# A nanobody against a bacterial DUF302 protein

The target is a bacterial protein containing a DUF302 domain. The site spans a helix near its C-terminus, the tail that follows, and a strand near its N-terminus.

Target sequence: MEYALKKETSLSYEEALQKLPELLKEQGFGVLTEIDVKETLKKKLDVDYDKYKILGACNPKFAYKALSNEPEVGVLLPCNVVVHEKDGKTMIMAFNPINIGQMSDNPTLKELGTEVKSAFEQIFAKIPG

Starting nanobody: QVQLQESGGGLVQAGGSLRLSCAASGRTSSIAIMAWFRQTPGKEREFVAAINWLFGSTLYADSVKGRLTISRGNAKNTVSLQMNVLKPDDTAVYYCAALQFEGGIYYNYWGQGTQVTVSS

Co-folded model of the target and the binder:
């Protein structure tokens, strides 16, 4: 089972980061946290890493439904979306939410994982690539 | 791996209707999304509509809501775009697109495009 959903894009790293919040918002996801991995690794370890940013995206309706059914699911939240640039190519990646349903016997979490994946597929459909 | 062929474009008067069709062939079993985009010369390609292949849920650009409808076509591996109350601003080349999911990676495929011209 793949733990990441991935799409290469013709957008630059910066263009992808500007466009993703709006695409996420169309599907009900707000960006709650950001981690600039390149900046963090430079500051903490004095190493030069690729342009890499993690966006913690949350759809409150999905999050509430998941947590109400199984509080432990919070260790897998929020839904991380990553933008990574290497060798002039930009990759957009998201946690594969089907894995939430694979880890649980709860039918509600299985259905929710499918709904979240469908939302990410609508986002990916609008990303140039 | 996926080939897309659009049809149904043409010239129509303002207020008229057209129905575009797109047939997918090749390795179609893992298509996740079928969509329509449009492009006028000198502008970026603009999203029009998408349909999730498994669940049938749809998404529309604000500029086309209530006038354009995406649906699965009657033929296998076909998507349609019903276009009503057409305006000159709808003049564009319309492209069919498919989003395929294989091995954890999404791939885009594009058709050749079909011209829609709306005369005043």
């Amino acid at each position: 089972m793949e733990y990441a959903l991935k799409k290469e894009t013709s957008l630059s790293y910066e263009e992808a980061l500007q466009k993703l919040p709006e695409l996420l918002k169309e599907q009900g996801f707000g960006v709650l946290t950001e981690i600039d991995v390149k900046e963090t690794l430079k500051k903490k370890l004095d190493v030069d890493y690729d342009k890499y940013k993690i966006l913690g995206a949350c759809n409150p309706k999905f999050a509430y439904k998941a947590l109400s059914n199984e509080p432990e699911v919070g260790v897998l939240l929020p839904c991380n979306v990553v933008v990574h640039e290497k060798d002039g190519k930009t990759m957009i990646m998201a946690f594969n939410p089907i894995n939430i349903g694979q880890m649980s016997d709860n039918p509600t979490l299985k259905e929710l994982g499918t709904e979240v994946k469908s939302a990410f597929e609508q986002i990916f459909a609008k990303i140039p690539g | 791996q996926v080939q897309l062929q659009e049809s149904g474009g043409g010239l129509v008067q303002a207020g008229g209707s057209l129905r575009l069709s797109c047939a997918a062939s090749g390795r179609t079993s893992s298509i996740a999304i079928m969509a329509w985009f449009r492009q006028t010369p000198g502008k970026e390609r603009e999203f029009v509509a998408a349909i999730n292949w498994l669940f049938g849920s749809t998404l529309y650009a604000d500029s086309v809501k209530g006038r354009l409808t995406i649906s699965r076509g009657n033929a296998k591996n076909t998507v349609s775009l019903q276009m009503n109350v057409l305006k000159p601003d709808d003049t564009a080349v319309y492209y069919c697109a498919a989003l395929q999911f294989e091995g954890g990676i999404y791939y885009n495929y594009w058709g050749q495009g079909t011209q829609v011209t709306v005369s005043s």

Numbering runs sequentially along each chain and follows no antibody scheme. Every structure and every effect on binding described here comes from computation, with no experiment behind it.

## 1. N108D

What happens when the binder's CDR3 gains a negative charge through N108D? The mutant is predicted to bind worse, so the starting design remains the running best. N108 hydrogen-bonds to the target's K7, and aspartate might seem a natural partner for lysine. But the mutant cannot be placed reliably on the target, leaving no contacts to explain the result.

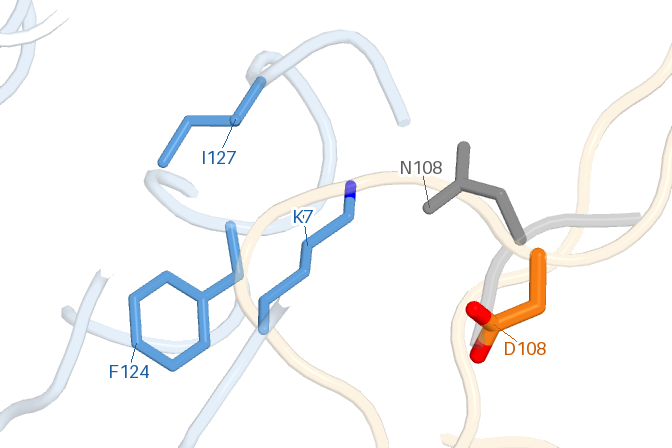
N108D overlaid on the earlier design's pose near target K7, F124 and I127, with the old side chain gray, the new one orange and target residues blue. The close-ups each come from a single predicted structure, whose polar contacts are dashed; the text counts only contacts that most of the models share.

## 2. I105Y

How does an aromatic ring fare in CDR3, with I105Y? Predicted affinity increases, and this becomes the running best. Isoleucine rests against the target's K6, while tyrosine also reaches M91. The ring probably covers more nonpolar surface, outweighing a contact lost between binder L99 and target K7.

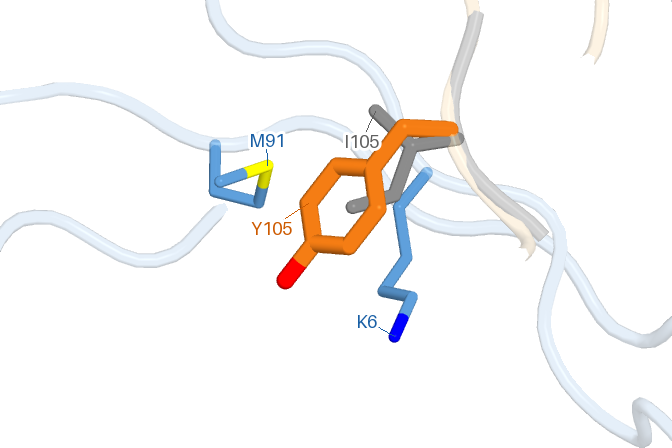
I105Y beside target K6 and M91.

## 3. I33V

What does trimming one carbon from CDR1 do, in I33V? It comes out ahead in the prediction and is kept. Valine retains isoleucine's contacts with target E121 and A125 but gives up Q122. The smaller side chain may sit more comfortably against the helix, though the contacts alone do not explain the gain.

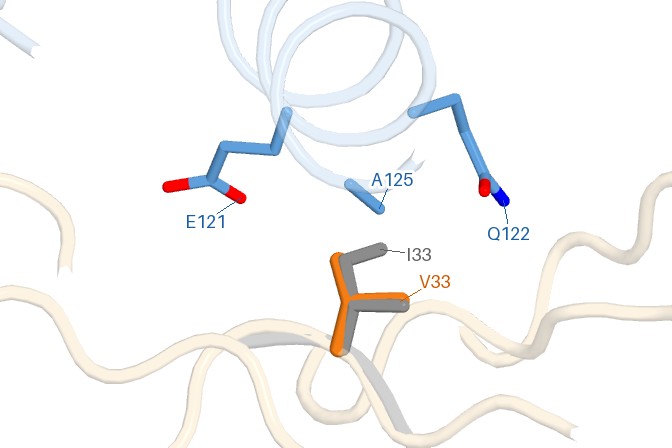
I33V beside target E121, Q122 and A125.

## 4. N52E and F55L

What follows from pairing N52E with F55L in CDR2? Together they are predicted to boost binding, and both carry forward. E52 keeps a hydrogen bond to target S118 and lies against Q122, but trades asparagine's bond to E121 for a potentially repulsive approach. L55 adds target E115 to phenylalanine's contacts with T114 and S118, and binder L54 now meets T114. Closer packing may offset the like charges, but neither replacement can be credited alone.

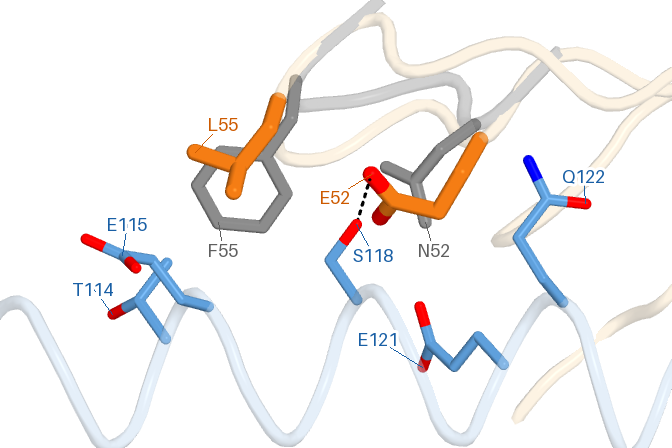
N52E and F55L with target T114, E115, S118, E121 and Q122.

## 5. N108D

How does N108D behave in this altered nanobody? Predicted affinity decreases sharply, and the replacement is dropped. Asparagine still hydrogen-bonds to target K7, whereas the mutant again lacks a trustworthy bound structure, so the cause stays unclear.

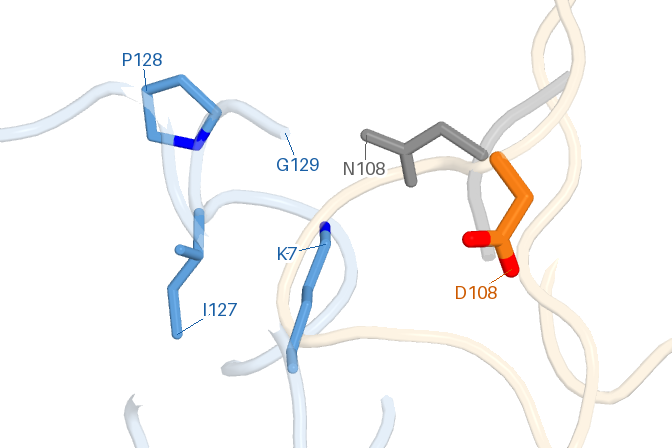
N108D superimposed on the earlier design's pose, near target K7, I127, P128 and G129.

## 6. W53L and L54S

What about shrinking two CDR2 residues with W53L and L54S? The pair is predicted to stabilize the complex, giving a new running best. Neither residue at 53 touches the target consistently, and serine loses L54's contact with target T114. Binder L99 regains target E121, while binder L59 loses Q122. These shifts offer no clear explanation, though a change in loop shape is possible.

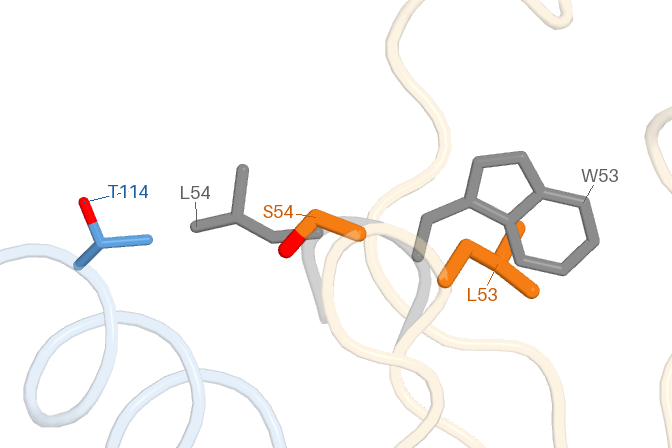
W53L and L54S near target T114.

## 7. F101G and N108D

Where does combining F101G with N108D in CDR3 lead? The mutant comes out far behind in the prediction and is set aside. F101 had rested on target L5, and N108 had bonded to K7. Glycine removes the ring and may loosen the loop, but with an uncertain binding geometry, this mutant alone cannot separate the two effects.

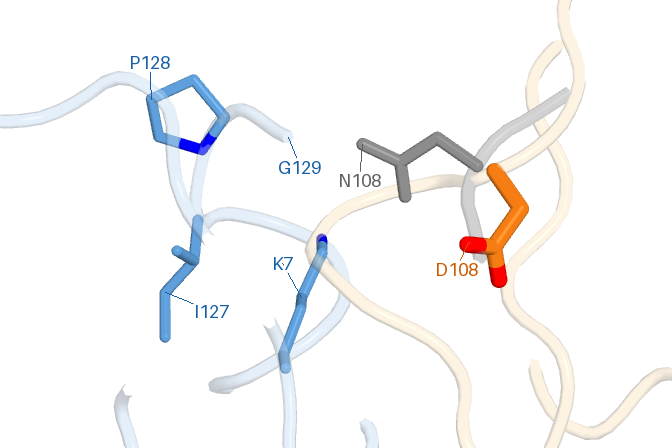
N108D mapped onto the earlier design's pose, with target K7, I127, P128 and G129.

## 8. Y106P

What does proline do in CDR3, through Y106P? It is predicted to destabilize the complex severely, so tyrosine stays. Y106 pairs its backbone with target K6, lies against K7, E121 and F124, and hydrogen-bonds to E121. No dependable structure emerges for the mutant, but proline lacks both the aromatic ring and a backbone NH, and probably cannot sustain these interactions.

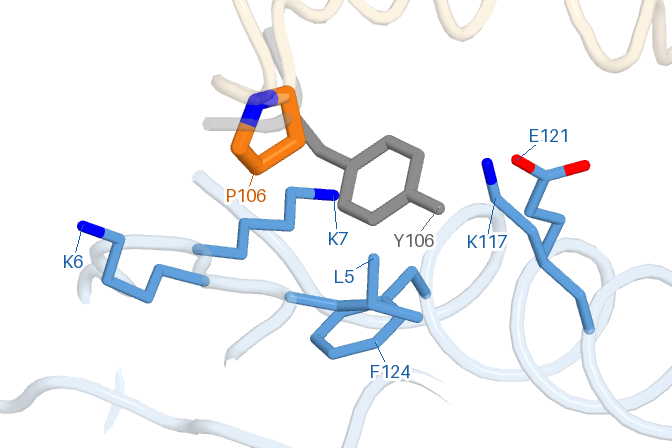
Y106P placed on the earlier design's pose, among target L5, K6, K7, K117, E121 and F124.

## 9. L55T

How is a shorter, more polar CDR2 residue received, in L55T? The mutant is predicted to bind far worse and is discarded. Leucine spans target T114, E115 and S118, while threonine only grazes S118. Binder S57 also loses its hydrogen bond to S118, and binder A32 and E52 lose contacts. Leucine's reach seems to help seat the nanobody on the helix.

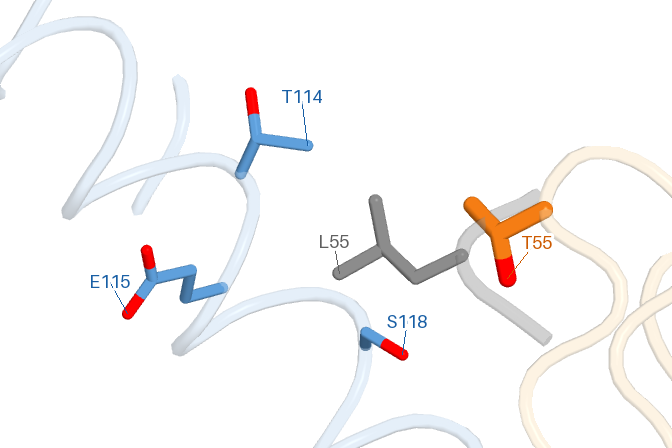
L55T beside target T114, E115 and S118.

## 10. A32T

What comes of enlarging a CDR1 residue with A32T? Predicted affinity is essentially unchanged, and the running best keeps alanine. Both side chains rest against target E121, and threonine's hydroxyl finds no new partner, which may be why it adds nothing.

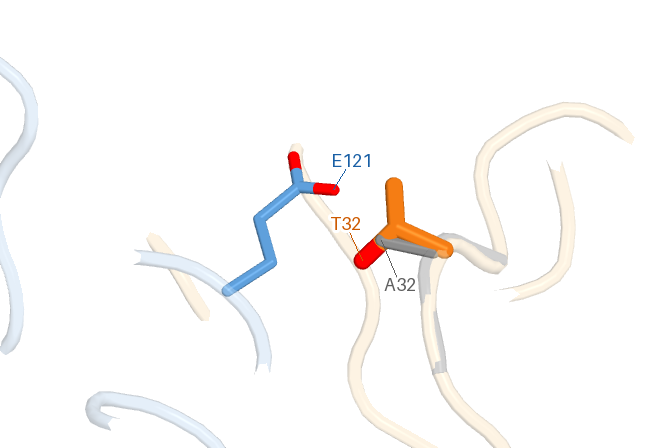
A32T beside target E121.

## 11. L59S

And if CDR2 exchanges leucine for serine, in L59S? The prediction is about level, so leucine stays. L59 only brushes target E26, Q27, Q122 and K126. Serine forms a hydrogen bond to Q122, while binder L99 loses target E121. The changes may cancel, or the new bond may be worth little more than the bonds to water it replaces.

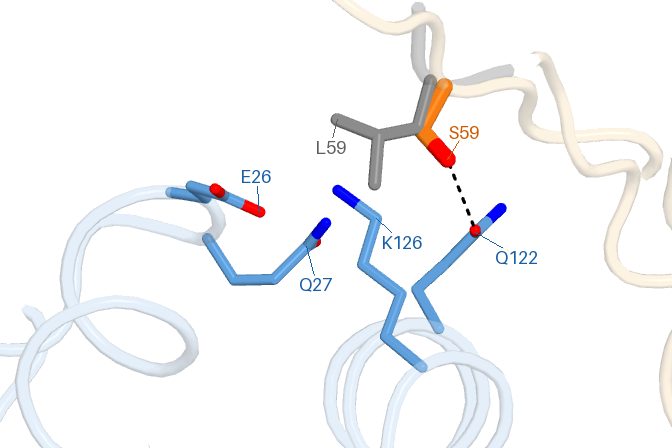
L59S near target E26, Q27, Q122 and K126.

## 12. L55F and Y106F

How do two phenylalanines perform, introduced by L55F and Y106F? They are predicted to diminish binding, and neither is kept. In CDR2, F55 holds target E115 and S118 but loses T114. In CDR3, F106 preserves the packing and backbone pairing and adds target L5, but has no hydroxyl to bond with E121. Either loss could be responsible.

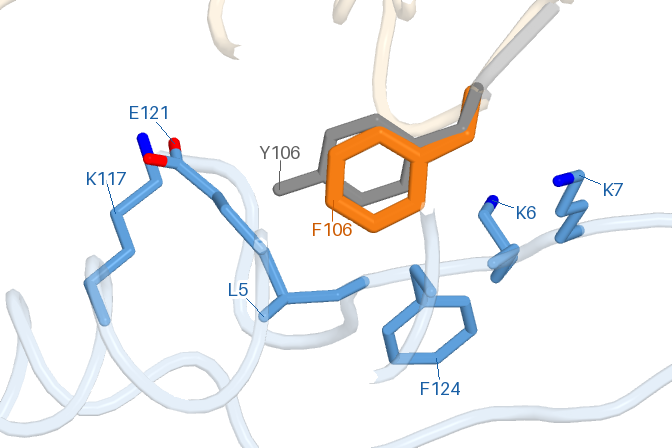
Y106F among target L5, K6, K7, K117, E121 and F124.

## 13. A50T and L55H

What results from making CDR2 more polar with A50T and L55H? The mutant comes out behind in the prediction, leaving the running best in place. T50 hydrogen-bonds to target Q122, which alanine scarcely reached, and binder S57 bonds to it too. H55 keeps target T114 and bonds to S118, but loses leucine's packing on E115 and S118. The new bonds apparently fail to repay the lost packing, though the replacements cannot be judged separately.

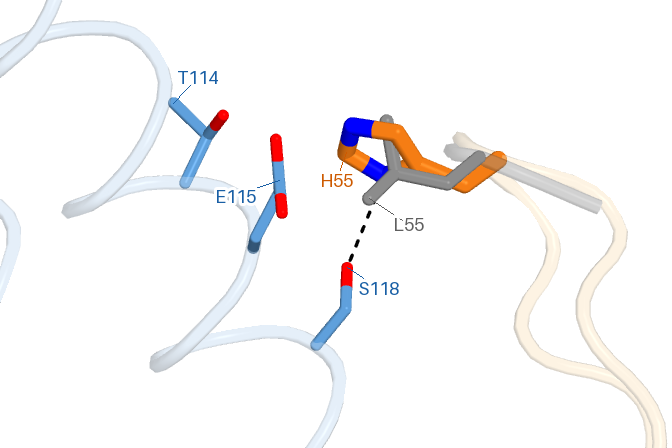
L55H beside target T114, E115 and S118.

## 14. Y105A

What happens when Y105A reduces this CDR3 side chain to a methyl group? Predicted affinity decreases steeply, and tyrosine is retained. Alanine loses target M91 and hardly reaches K6. With isoleucine's earlier showing, this suggests that the position rewards covering both residues.

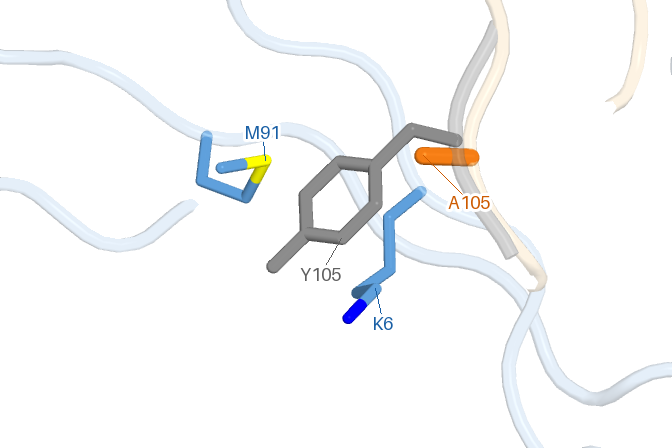
Y105A beside target K6 and M91.

## 15. N108D

What does N108D do on its own in the present running best? It is predicted to bind better and is adopted. Asparagine's hydrogen bond to target K7 becomes a salt bridge, and aspartate also bonds to the backbone of G129. Binder L59 regains target Q122 as well. The charge pairing plausibly helps here, yet this replacement fared poorly twice before W53L and L54S arrived, a dependence the contacts do not explain. Mutant 7 differs from this one only by F101G, which points to glycine as the source of that predicted loss.

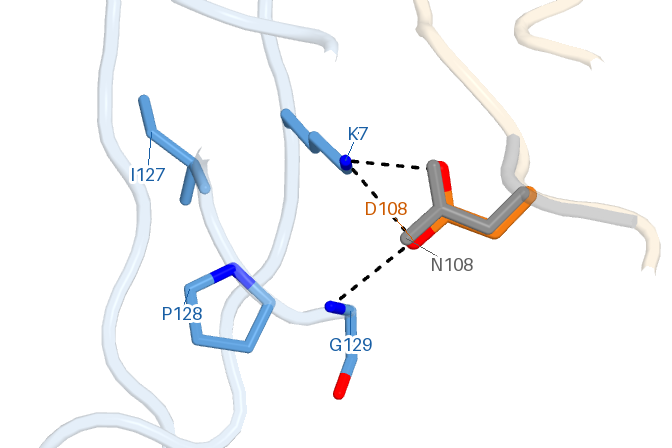
N108D with target K7, I127, P128 and G129.

## What this target wants

The best design overall carries I33V, N52E, W53L, L54S, F55L, I105Y and N108D. It is predicted to bind far better than the starting nanobody, with a confidently modelled interface.

Final nanobody: QVQLQESGGGLVQAGGSLRLSCAASGRTSSIAVMAWFRQTPGKEREFVAAIELSLGSTLYADSVKGRLTISRGNAKNTVSLQMNVLKPDDTAVYYCAALQFEGGYYYDYWGQGTQVTVSS

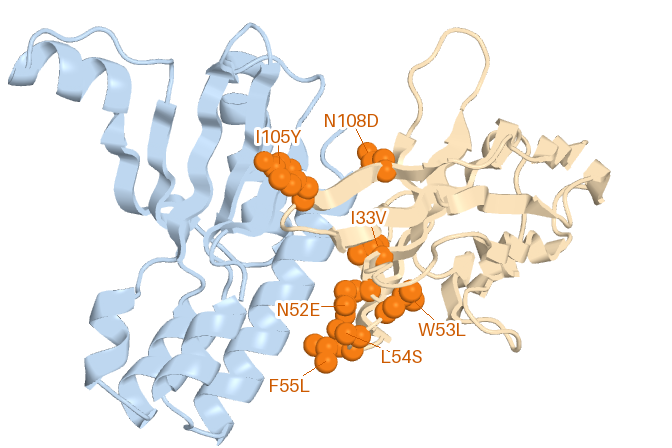
The final complex, with the target pale blue, the binder pale orange and side chains that differ from the start as orange spheres.

Along the target's strand, the predictions favor a CDR3 whose G104 and Y106 pair their backbones with K6. They favor large aromatic side chains there: F101 on target L5, Y105 across K6 and M91, and Y106 bridging strand and helix. Aspartate at 108 suits target K7, but was favored only with L53 and S54 present.

Along the helix, the predictions favor medium-sized nonpolar side chains: V33 against target E121 and A125, and L55 across T114, E115 and S118. Binder L99 and framework F47 add packing, though neither was varied. E52 is accepted near target E121, but its own benefit is unproven, and positions 32 and 59 tolerate the replacements tried.

The predictions argue against glycine at 101, alanine at 105, proline at 106 and threonine at 55, and suggest caution about trading close packing for extra hydrogen bonds.